# Fitting a minibinder to the loops of a high-potential iron-sulfur protein

How does a helical binder grip a surface made mostly of loops? This site on a high-potential iron-sulfur protein from Burkholderiales mixes greasy side chains with exposed backbone, and places an acid near a base. An 82-residue minibinder has to cover the nonpolar parts while accommodating the polar ones.

Target sequence: MPMPPITRRRIVQIMPLLGAGLAGAQTQSLLQESDDEAKAVAYHADAAKVDPKKHAQYAKGQTCANCGLYAPDGDKPSGGCGLFYGKDVLAKAWCNAWVKKTG

Starting binder: MKKEKILKAFEELIRGSSSGEAKFMAESFAILIEAFPPSKLKKLLKIMLKNLRKNAAFSPEQQEHAKKLLRMLDEWEKEENS

Predicted starting complex, target first:
Amino acid sequence: MPMPPITRRRIVQIMPLLGAGLAGAQTQSLLQESDDEAKAVAYHADAAKVDPKKHAQYAKGQTCANCGLYAPDGDKPSGGCGLFYGKDVLAKAWCNAWVKKTG
Amino acid sequence: MKKEKILKAFEELIRGSSSGEAKFMAESFAILIEAFPPSKLKKLLKIMLKNLRKNAAFSPEQQEHAKKLLRMLDEWEKEENS
């Protein structure tokens, strides 16, 4: 029998801001493709533009929205990322540090 | 064993940060440690450290903890590549 994905199951969901992400909150700067740290992980603002020939780790459907490091901000098109603390990333983006969200 | 030690060392490094920030960073690093080999983890850790330093300058103690973390990943990478 395959064992359950133990380490993924223990990932506590990123705690979203409790119902107040938009009230008085300061908007964090958005990660840009031109930023050195974005380039370091091949960040693409639109996952649909990732070239699979250049990025073998990419699989169709992978976006920040379903990444384990992503902290959604309500229904906004961007949210937090644990790799880029202090910045937001687009929900439809992708980078080569993508990990499947569990739970 | 190496993963648990490295994660604990990361948690020690960020203990001086606010508790909310520390929790988010620790959970993020725990995910990365299970997902990637040490060669990639070194690159990702450097990005995380750069962003932490942007928010607050590292004390001398934090600087030494960061160096130790990078050495632990180097050692892990060498063991896997030998």

All structures and binding outcomes here are computed, and none has been measured. Edits always refer to the binder, and each design is compared with the incumbent, the best design so far.

## Target Y85 and the neighboring charges

Binder F24 lies against target A71, C81 and G82, N51 hydrogen-bonds to target E37 and touches F84, and E34 has no steady partner. Does F24Y/E34K/N51P sacrifice binding strength?

No, predicted strength is preserved, and the starting design remains the incumbent. Y24 adds contact with target Y85 and a hydrogen bond to the G82 backbone. P51 loses the bond to target E37, which pairs with binder K50 instead. Gains and losses may cancel.

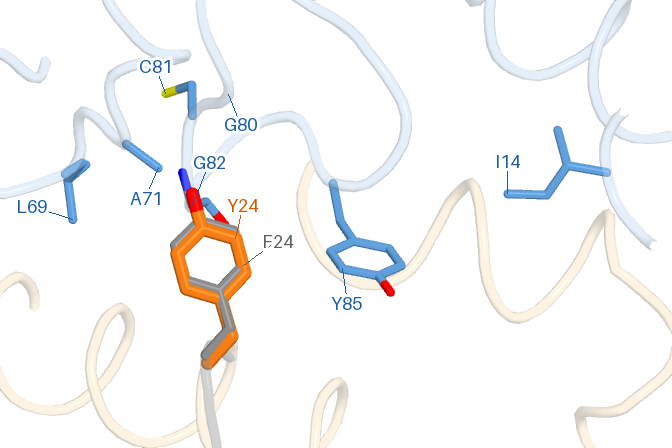
F24Y near target A71, C81, G82 and Y85, with the old side chain gray, the new one orange and target residues blue. Here and below, any dashes link polar atoms that lie close in one sampled model; the text goes by what most predictions agree on, which may be fewer bonds.

Binder E21 rests on target Y85 and hydrogen-bonds to it, while N51 meets target E37 and F84. Would E21D/N51R be considered an affinity-maturing change?

Yes, it matures predicted affinity, and both edits carry forward. D21 keeps the same contacts. R51 forms a salt bridge with target E37, lies along F84, Y85 and K87, and hydrogen-bonds to the Y85 backbone. Arginine's reach and charge plausibly outweigh repulsion from target K87, although D21 may contribute too.

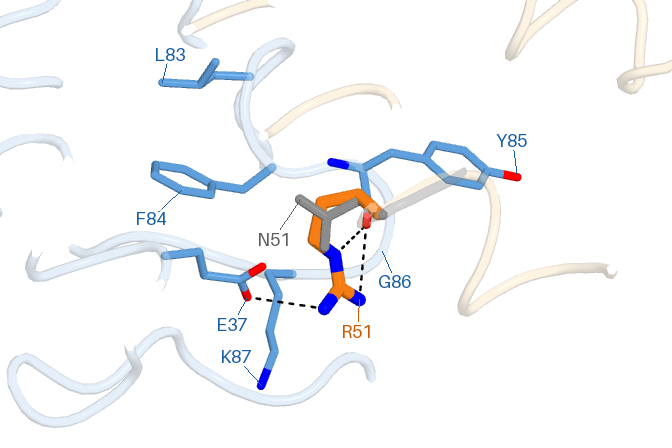
N51R among target E37, F84, Y85 and K87.

Binder A35 touches target V99, and R51 spans target E37 and the Y85 loop. Does A35R/R51E improve or worsen binding?

It worsens predicted binding. R35 still touches target V99. E51 pairs with target K87, but sits near the like-charged E37 and loses Y85. This looks like a poor exchange, even with binder K50 now bridging to target E37, though R35 may share the blame.

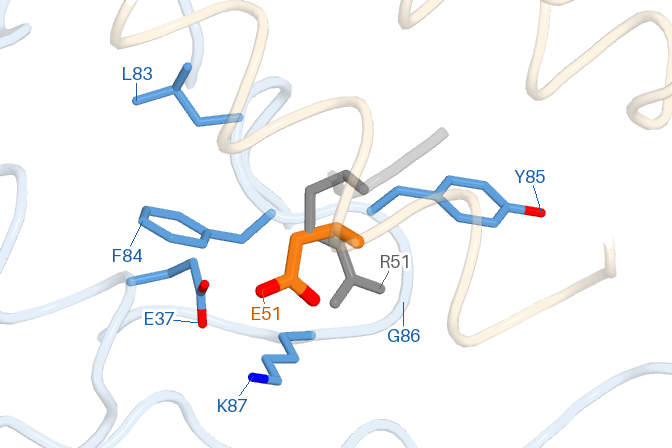
R51E beside target E37, F84, Y85 and K87.

## The flanks at target V99 and A40

Binder K23 has no lasting contact with the target, while A35 sits against target V99. Does the K23T/A35P variant bind less or more avidly than the incumbent?

Far less avidly, the prediction says. The binder shifts on the target, P35 only grazes target V99, and T23 finds no partner. Proline lacks the backbone NH used in helical hydrogen bonding, so it may distort the end of the second helix.

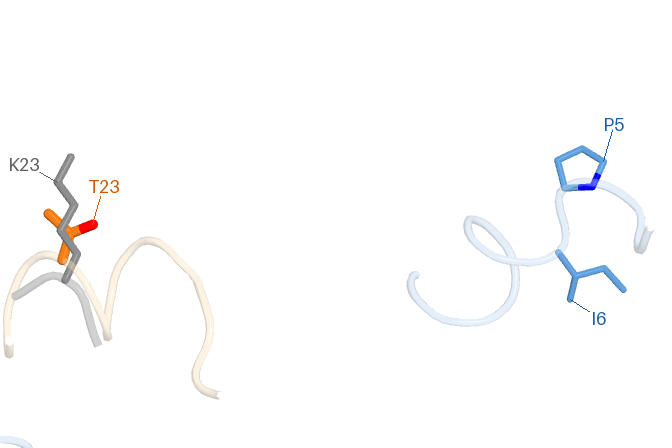
K23T with target P5 and I6.

Binder M25 rests on target Y85, F36 covers target A97 and V99, and K43 has no steady contact. What does M25L/F36H/K43I do to the strength of the complex?

It strengthens the modelled complex, and this design becomes the incumbent. L25 stays on target Y85, H36 adds a hydrogen bond to the target A97 backbone, and I43 brushes target A40. Binder I47 also gains contact with target E37. Better packing or the new bond could be responsible, but the edits are not separated.

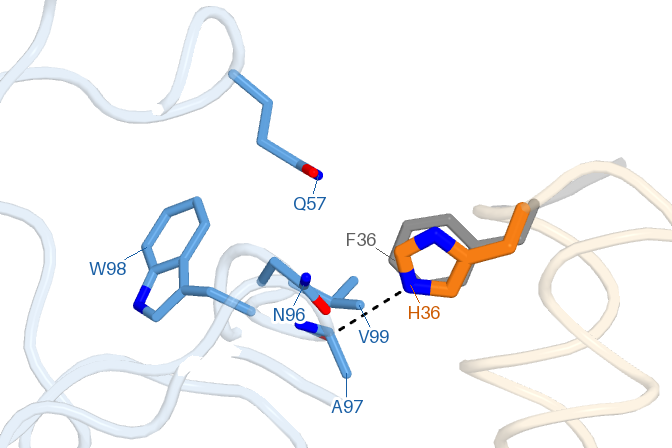
F36H beside target N96, A97 and V99.

Binder I47 nestles against target E37, L83 and F84, N55 touches target Y85, and G20 has no steady partner. Should G20R/I47V/N55S be considered a gain-of-binding variant?

No, predicted binding is neutral, so the incumbent stays. The smaller V47 and S55 keep the same partners, and R20 finds none. Binder K50 and K54 gain salt bridges to target D36 and E37, respectively. Exposed ion pairs often add little because water competes for them.

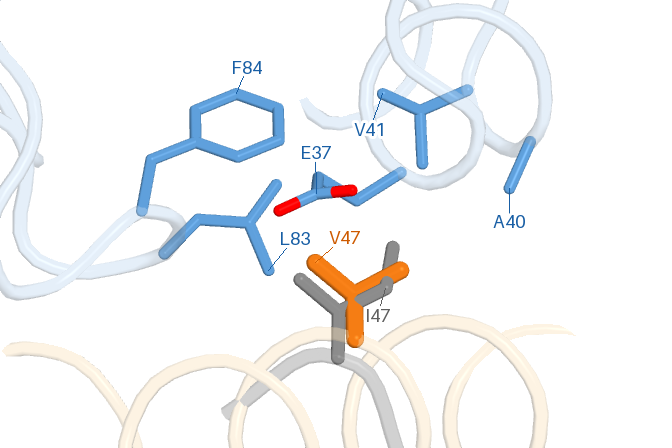
I47V near target E37, L83 and F84.

## Target G82 and the A97 backbone

Binder S28 faces target G82, M48 lies on target L83, and G20 makes no lasting contact. Does G20E/S28W/M48Q sacrifice binding strength?

Yes, a great deal of predicted strength is sacrificed. W28 reaches target L69, Q48 hydrogen-bonds to the target G82 backbone, and E20 remains unpartnered. Meanwhile, binder F24 loses target C81 and binder L25 loses target Y85. Tryptophan may wedge the helix away where serine allows a close approach, and glutamine may suit its greasy neighbor poorly.

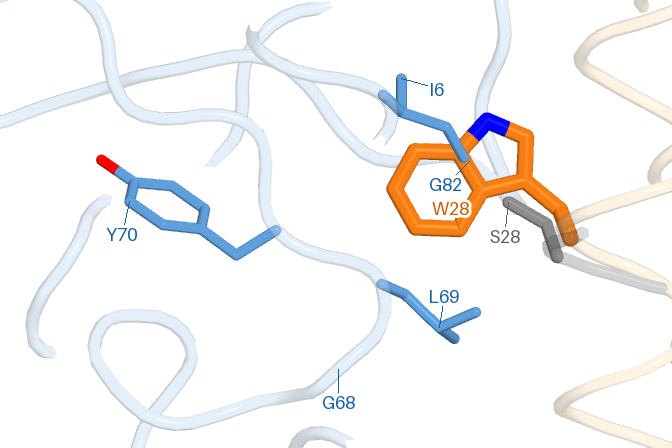
S28W near target G68, L69 and G82.

Binder H36 hydrogen-bonds to the target A97 backbone and touches A97 and V99. Binder N55 meets target Y85, and K68 has no steady contact. Would H36F/N55T/K68E be considered affinity-maturing?

No, predicted affinity stays flat and the incumbent is kept. F36 covers the same residues without the hydrogen bond, T55 stays on target Y85, and E68 makes no contact. Binder A35 slips off target V99. The histidine's bond appears dispensable, which cautions against crediting it with the earlier gain.

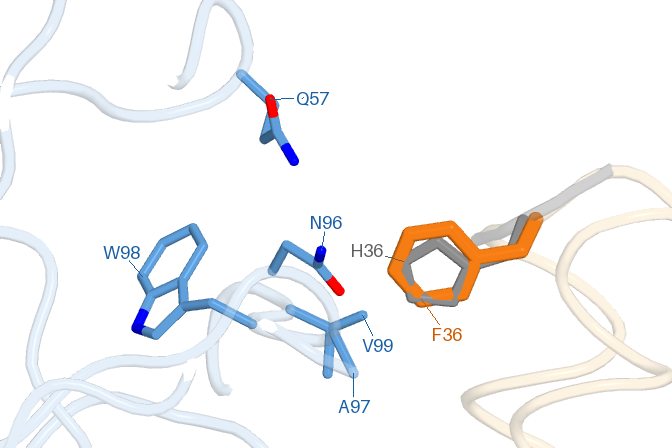
H36F beside target N96, A97 and V99.

## The Y85 ring and the loop leading to it

Binder D21 touches and hydrogen-bonds to target Y85, and L32 rests against target L69. Does D21Y/L32Y improve or worsen binding?

It sharply worsens predicted binding. Y21 trades the bond to target Y85 for one to the G86 backbone, while Y32 leaves target L69 for L83 and A97. Both rings find partners, but probably fit less well than the smaller side chains they replace.

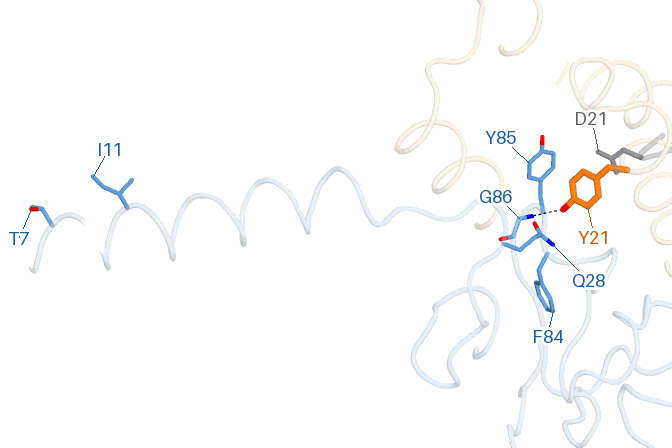
D21Y near target F84, Y85 and G86.

Binder D21, L25 and R51 all meet target Y85, and R51 also pairs with target E37. Does D21Y/L25Y/R51M bind less or more avidly than the incumbent?

It is predicted to bind much less avidly. Y21 makes no hydrogen bond, although Y25 bonds to the target Y85 backbone and touches G82. M51 preserves arginine's packing but loses its salt bridge and hydrogen bond, and binder K54 pairs with target E37 instead. Lost polar contacts and crowding around target Y85 are both plausible causes.

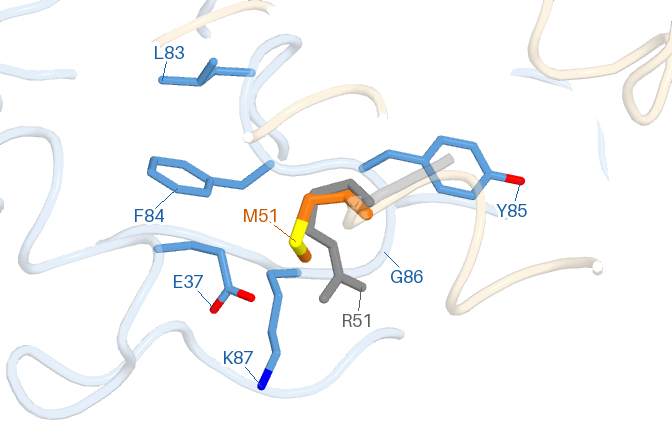
R51M among target E37, F84, Y85 and K87.

Binder S28 sits against target G82, while binder A56 and L69 have no steady target contact. What does S28T/A56L/L69I do to the strength of the complex?

It weakens the modelled complex. T28 still touches target G82, L56 reaches target Y85, binder N55 bonds to the Y85 backbone, and I69 stays unengaged. These contacts do not explain the loss. As with tryptophan, extra bulk at binder position 28 is a suspect, but an unproven one.

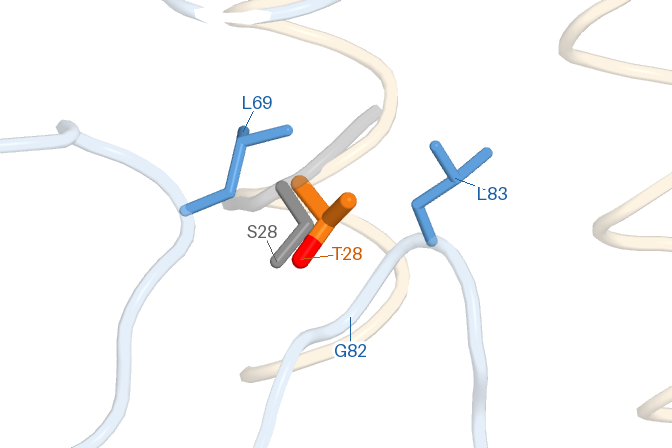
S28T beside target L69, G82 and L83.

Binder M48 covers target L83, R51 links target E37 with the Y85 loop, and G20 has no steady partner. Should G20A/M48R/R51A be considered a gain-of-binding variant?

No, it loses heavily in predicted binding. A51 retains only a contact with target Y85, and A20 makes none. R48 hydrogen-bonds to the target G82 backbone, but brings a charge alongside L83. An arginine here apparently cannot make up for the one removed from binder position 51.

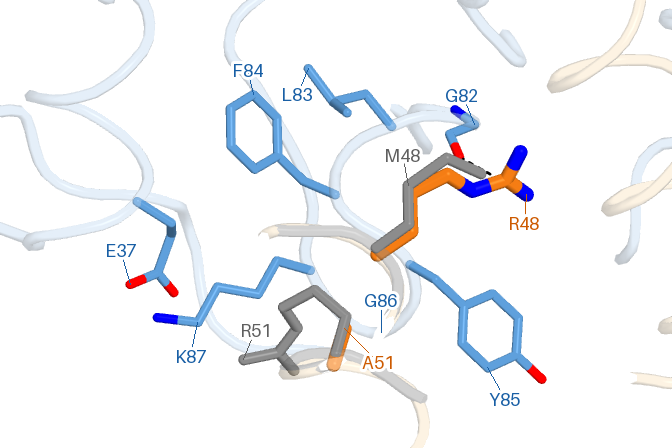
R51A and M48R near target E37, G82, L83 and Y85.

None of binder S17, A26 and L45 touches the target consistently. Does S17M/A26S/L45A sacrifice binding strength?

No, predicted strength improves, and the new incumbent carries all three edits. M17 reaches from a binder loop onto target Y85, while S26 and A45 remain out of contact. Methionine's flexible, nonpolar side chain suits an aromatic ring and is the likeliest explanation, though the other edits could act through the binder's fold.

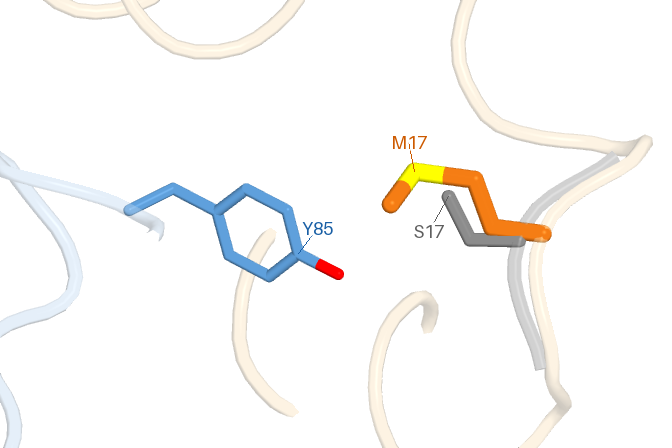
S17M beside target Y85.

## Target L83 and the surrounding rim

Binder M48 lies against target L83, and L52 against target Y85. Would M48Y/L52Y be considered an affinity-maturing change?

No, it severely erodes predicted affinity. Y48 keeps target L83 and bonds to the G82 backbone, but Y52 loses target Y85. Farther away, binder I31 loses target G68 and binder K40 no longer rests against target N96. The rigid rings may disturb how the helices sit.

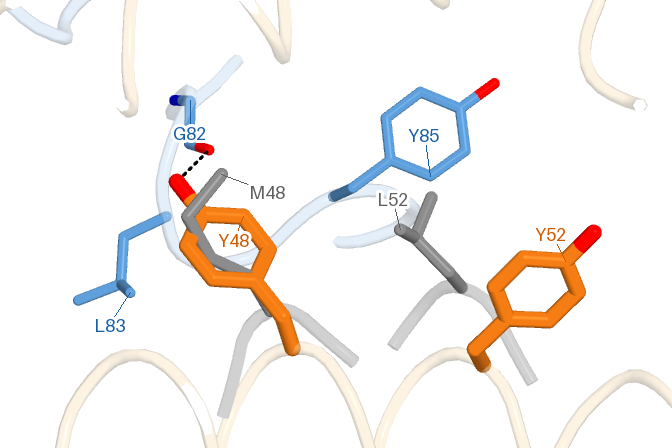
M48Y and L52Y near target G82, L83 and Y85.

Binder A35 touches target V99, M48 covers target L83, and K50 only skims target E37. Does A35L/M48T/K50N improve or worsen binding?

It worsens predicted binding. L35 stays on target V99, and N50 has no steady contact. T48 gives up packing against target L83 for a hydrogen bond to its backbone. Every replacement of M48 so far gains a backbone bond yet belongs to a poorer design, suggesting that methionine's pliable, nonpolar fit matters more.

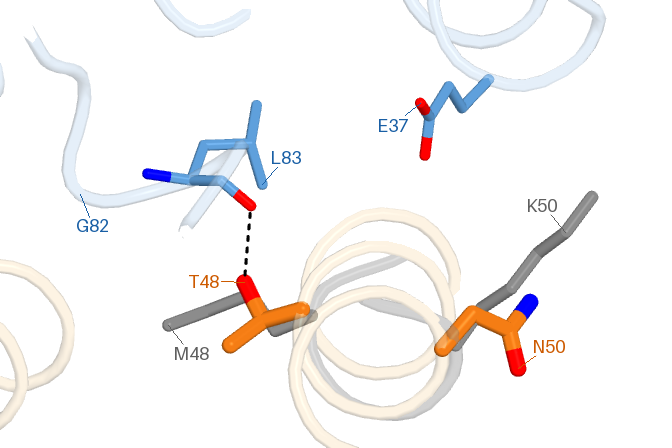
M48T and K50N near target E37, G82 and L83.

Binder K50 grazes target E37, while A56 and E79 have no lasting target contact. Does K50R/A56V/E79A bind less or more avidly than the incumbent?

About equally avidly in the prediction, so the edits are not kept. None of the new side chains holds onto the target, although binder N55 gains a hydrogen bond to the target Y85 backbone. These positions seem peripheral.

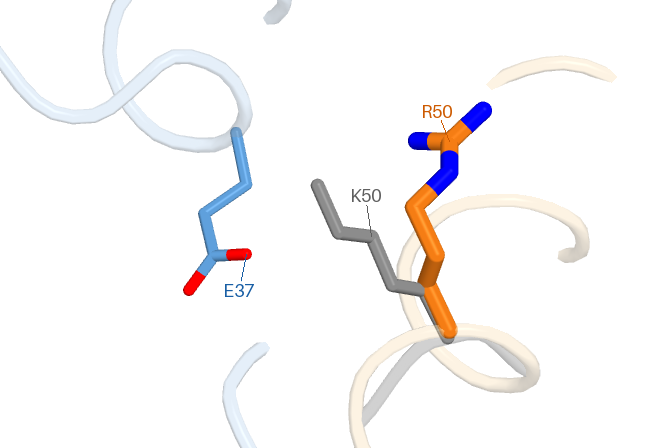
K50R with target E37.

Binder A35 meets target V99, I43 brushes target A40, and L44 rests on target L83 and A97. What does A35V/I43L/L44E do to the strength of the complex?

Nothing notable is predicted, and the incumbent stands. V35 and E44 keep the same partners, and L43 settles against target A40. Binder F24 and L25 gain contacts, while I31 loses some and H36 loses its hydrogen bond. Tolerance of an acid beside target L83 is surprising; perhaps glutamate's carbon stem packs while its charge reaches water.

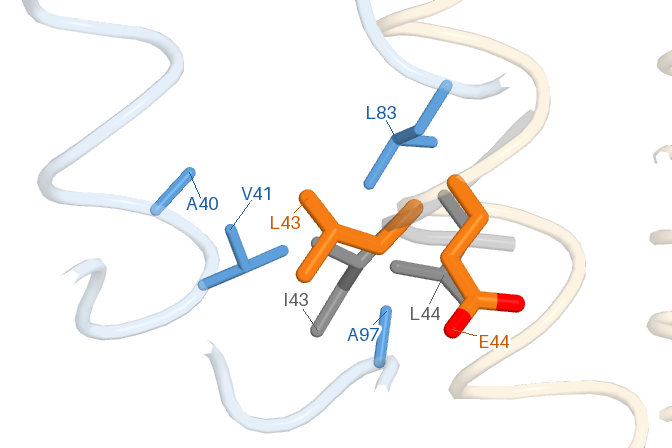
L44E and I43L near target A40, L83 and A97.

Binder K40 touches target N96 and hydrogen-bonds to its backbone, and N55 lies against target Y85. Should K40M/N55V be considered a gain-of-binding variant?

No, predicted binding is neutral and the edits are dropped. M40 gives up the hydrogen bond but touches both target N96 and A97, and V55 remains on target Y85. Added nonpolar contact may offset the lost bond.

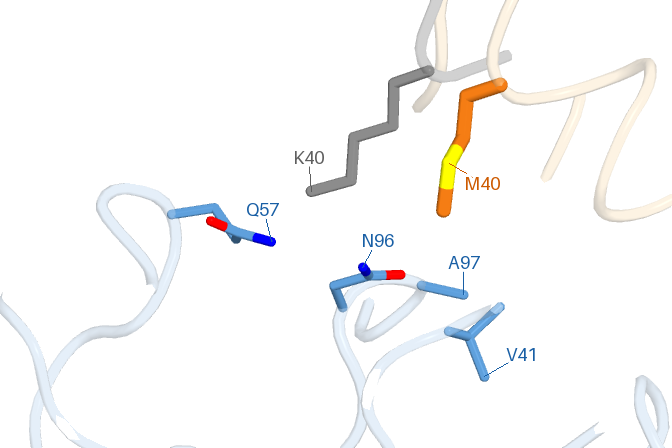
K40M beside target Q57, N96 and A97.

## What the target asks of a binder

The best design combines E21D/N51R, M25L/F36H/K43I and S17M/A26S/L45A. It is predicted to bind far better than the starting design, with a confidently modelled interface.

Its sequence: MKKEKILKAFEELIRGMSSGDAKFLSESFAILIEAHPPSKLKILAKIMLKRLRKNAAFSPEQQEHAKKLLRMLDEWEKEENS

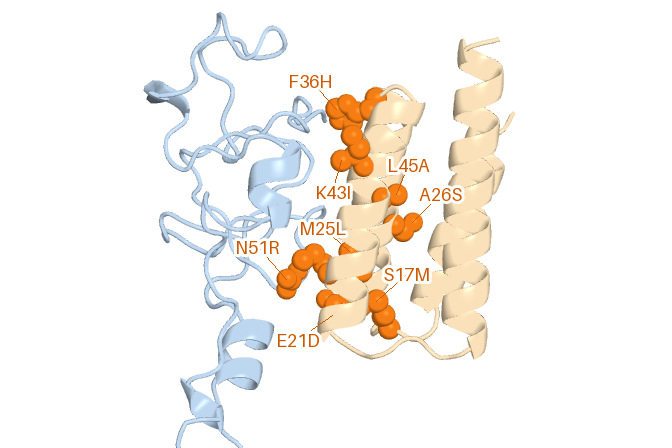
The whole complex, with the target pale blue, the binder pale orange and side chains that differ from the start as orange spheres.

Because edits come in groups, preferences at single positions remain inferences. The predictions favor surrounding target Y85 with nonpolar binder side chains, namely M17, L25 and L52, plus a small hydrogen-bonding partner in D21. They favor arginine at binder position 51, where it can pair with target E37 and bond to the Y85 backbone.

In the center, they favor a small binder residue at 28, facing target G82, and methionine at 48, against target L83. Binder F24, I31, L32 and I47 supply further nonpolar cover. Binder positions 36, 40, 44 and 55 appear more forgiving, and 35 accepts alanine or valine.

The predictions disfavor proline at binder position 35, tryptophan at 28, and tyrosine at 21, 25, 32, 48 or 52 in the combinations tried. They also disfavor giving up R51, or trading a close nonpolar fit for an extra backbone hydrogen bond.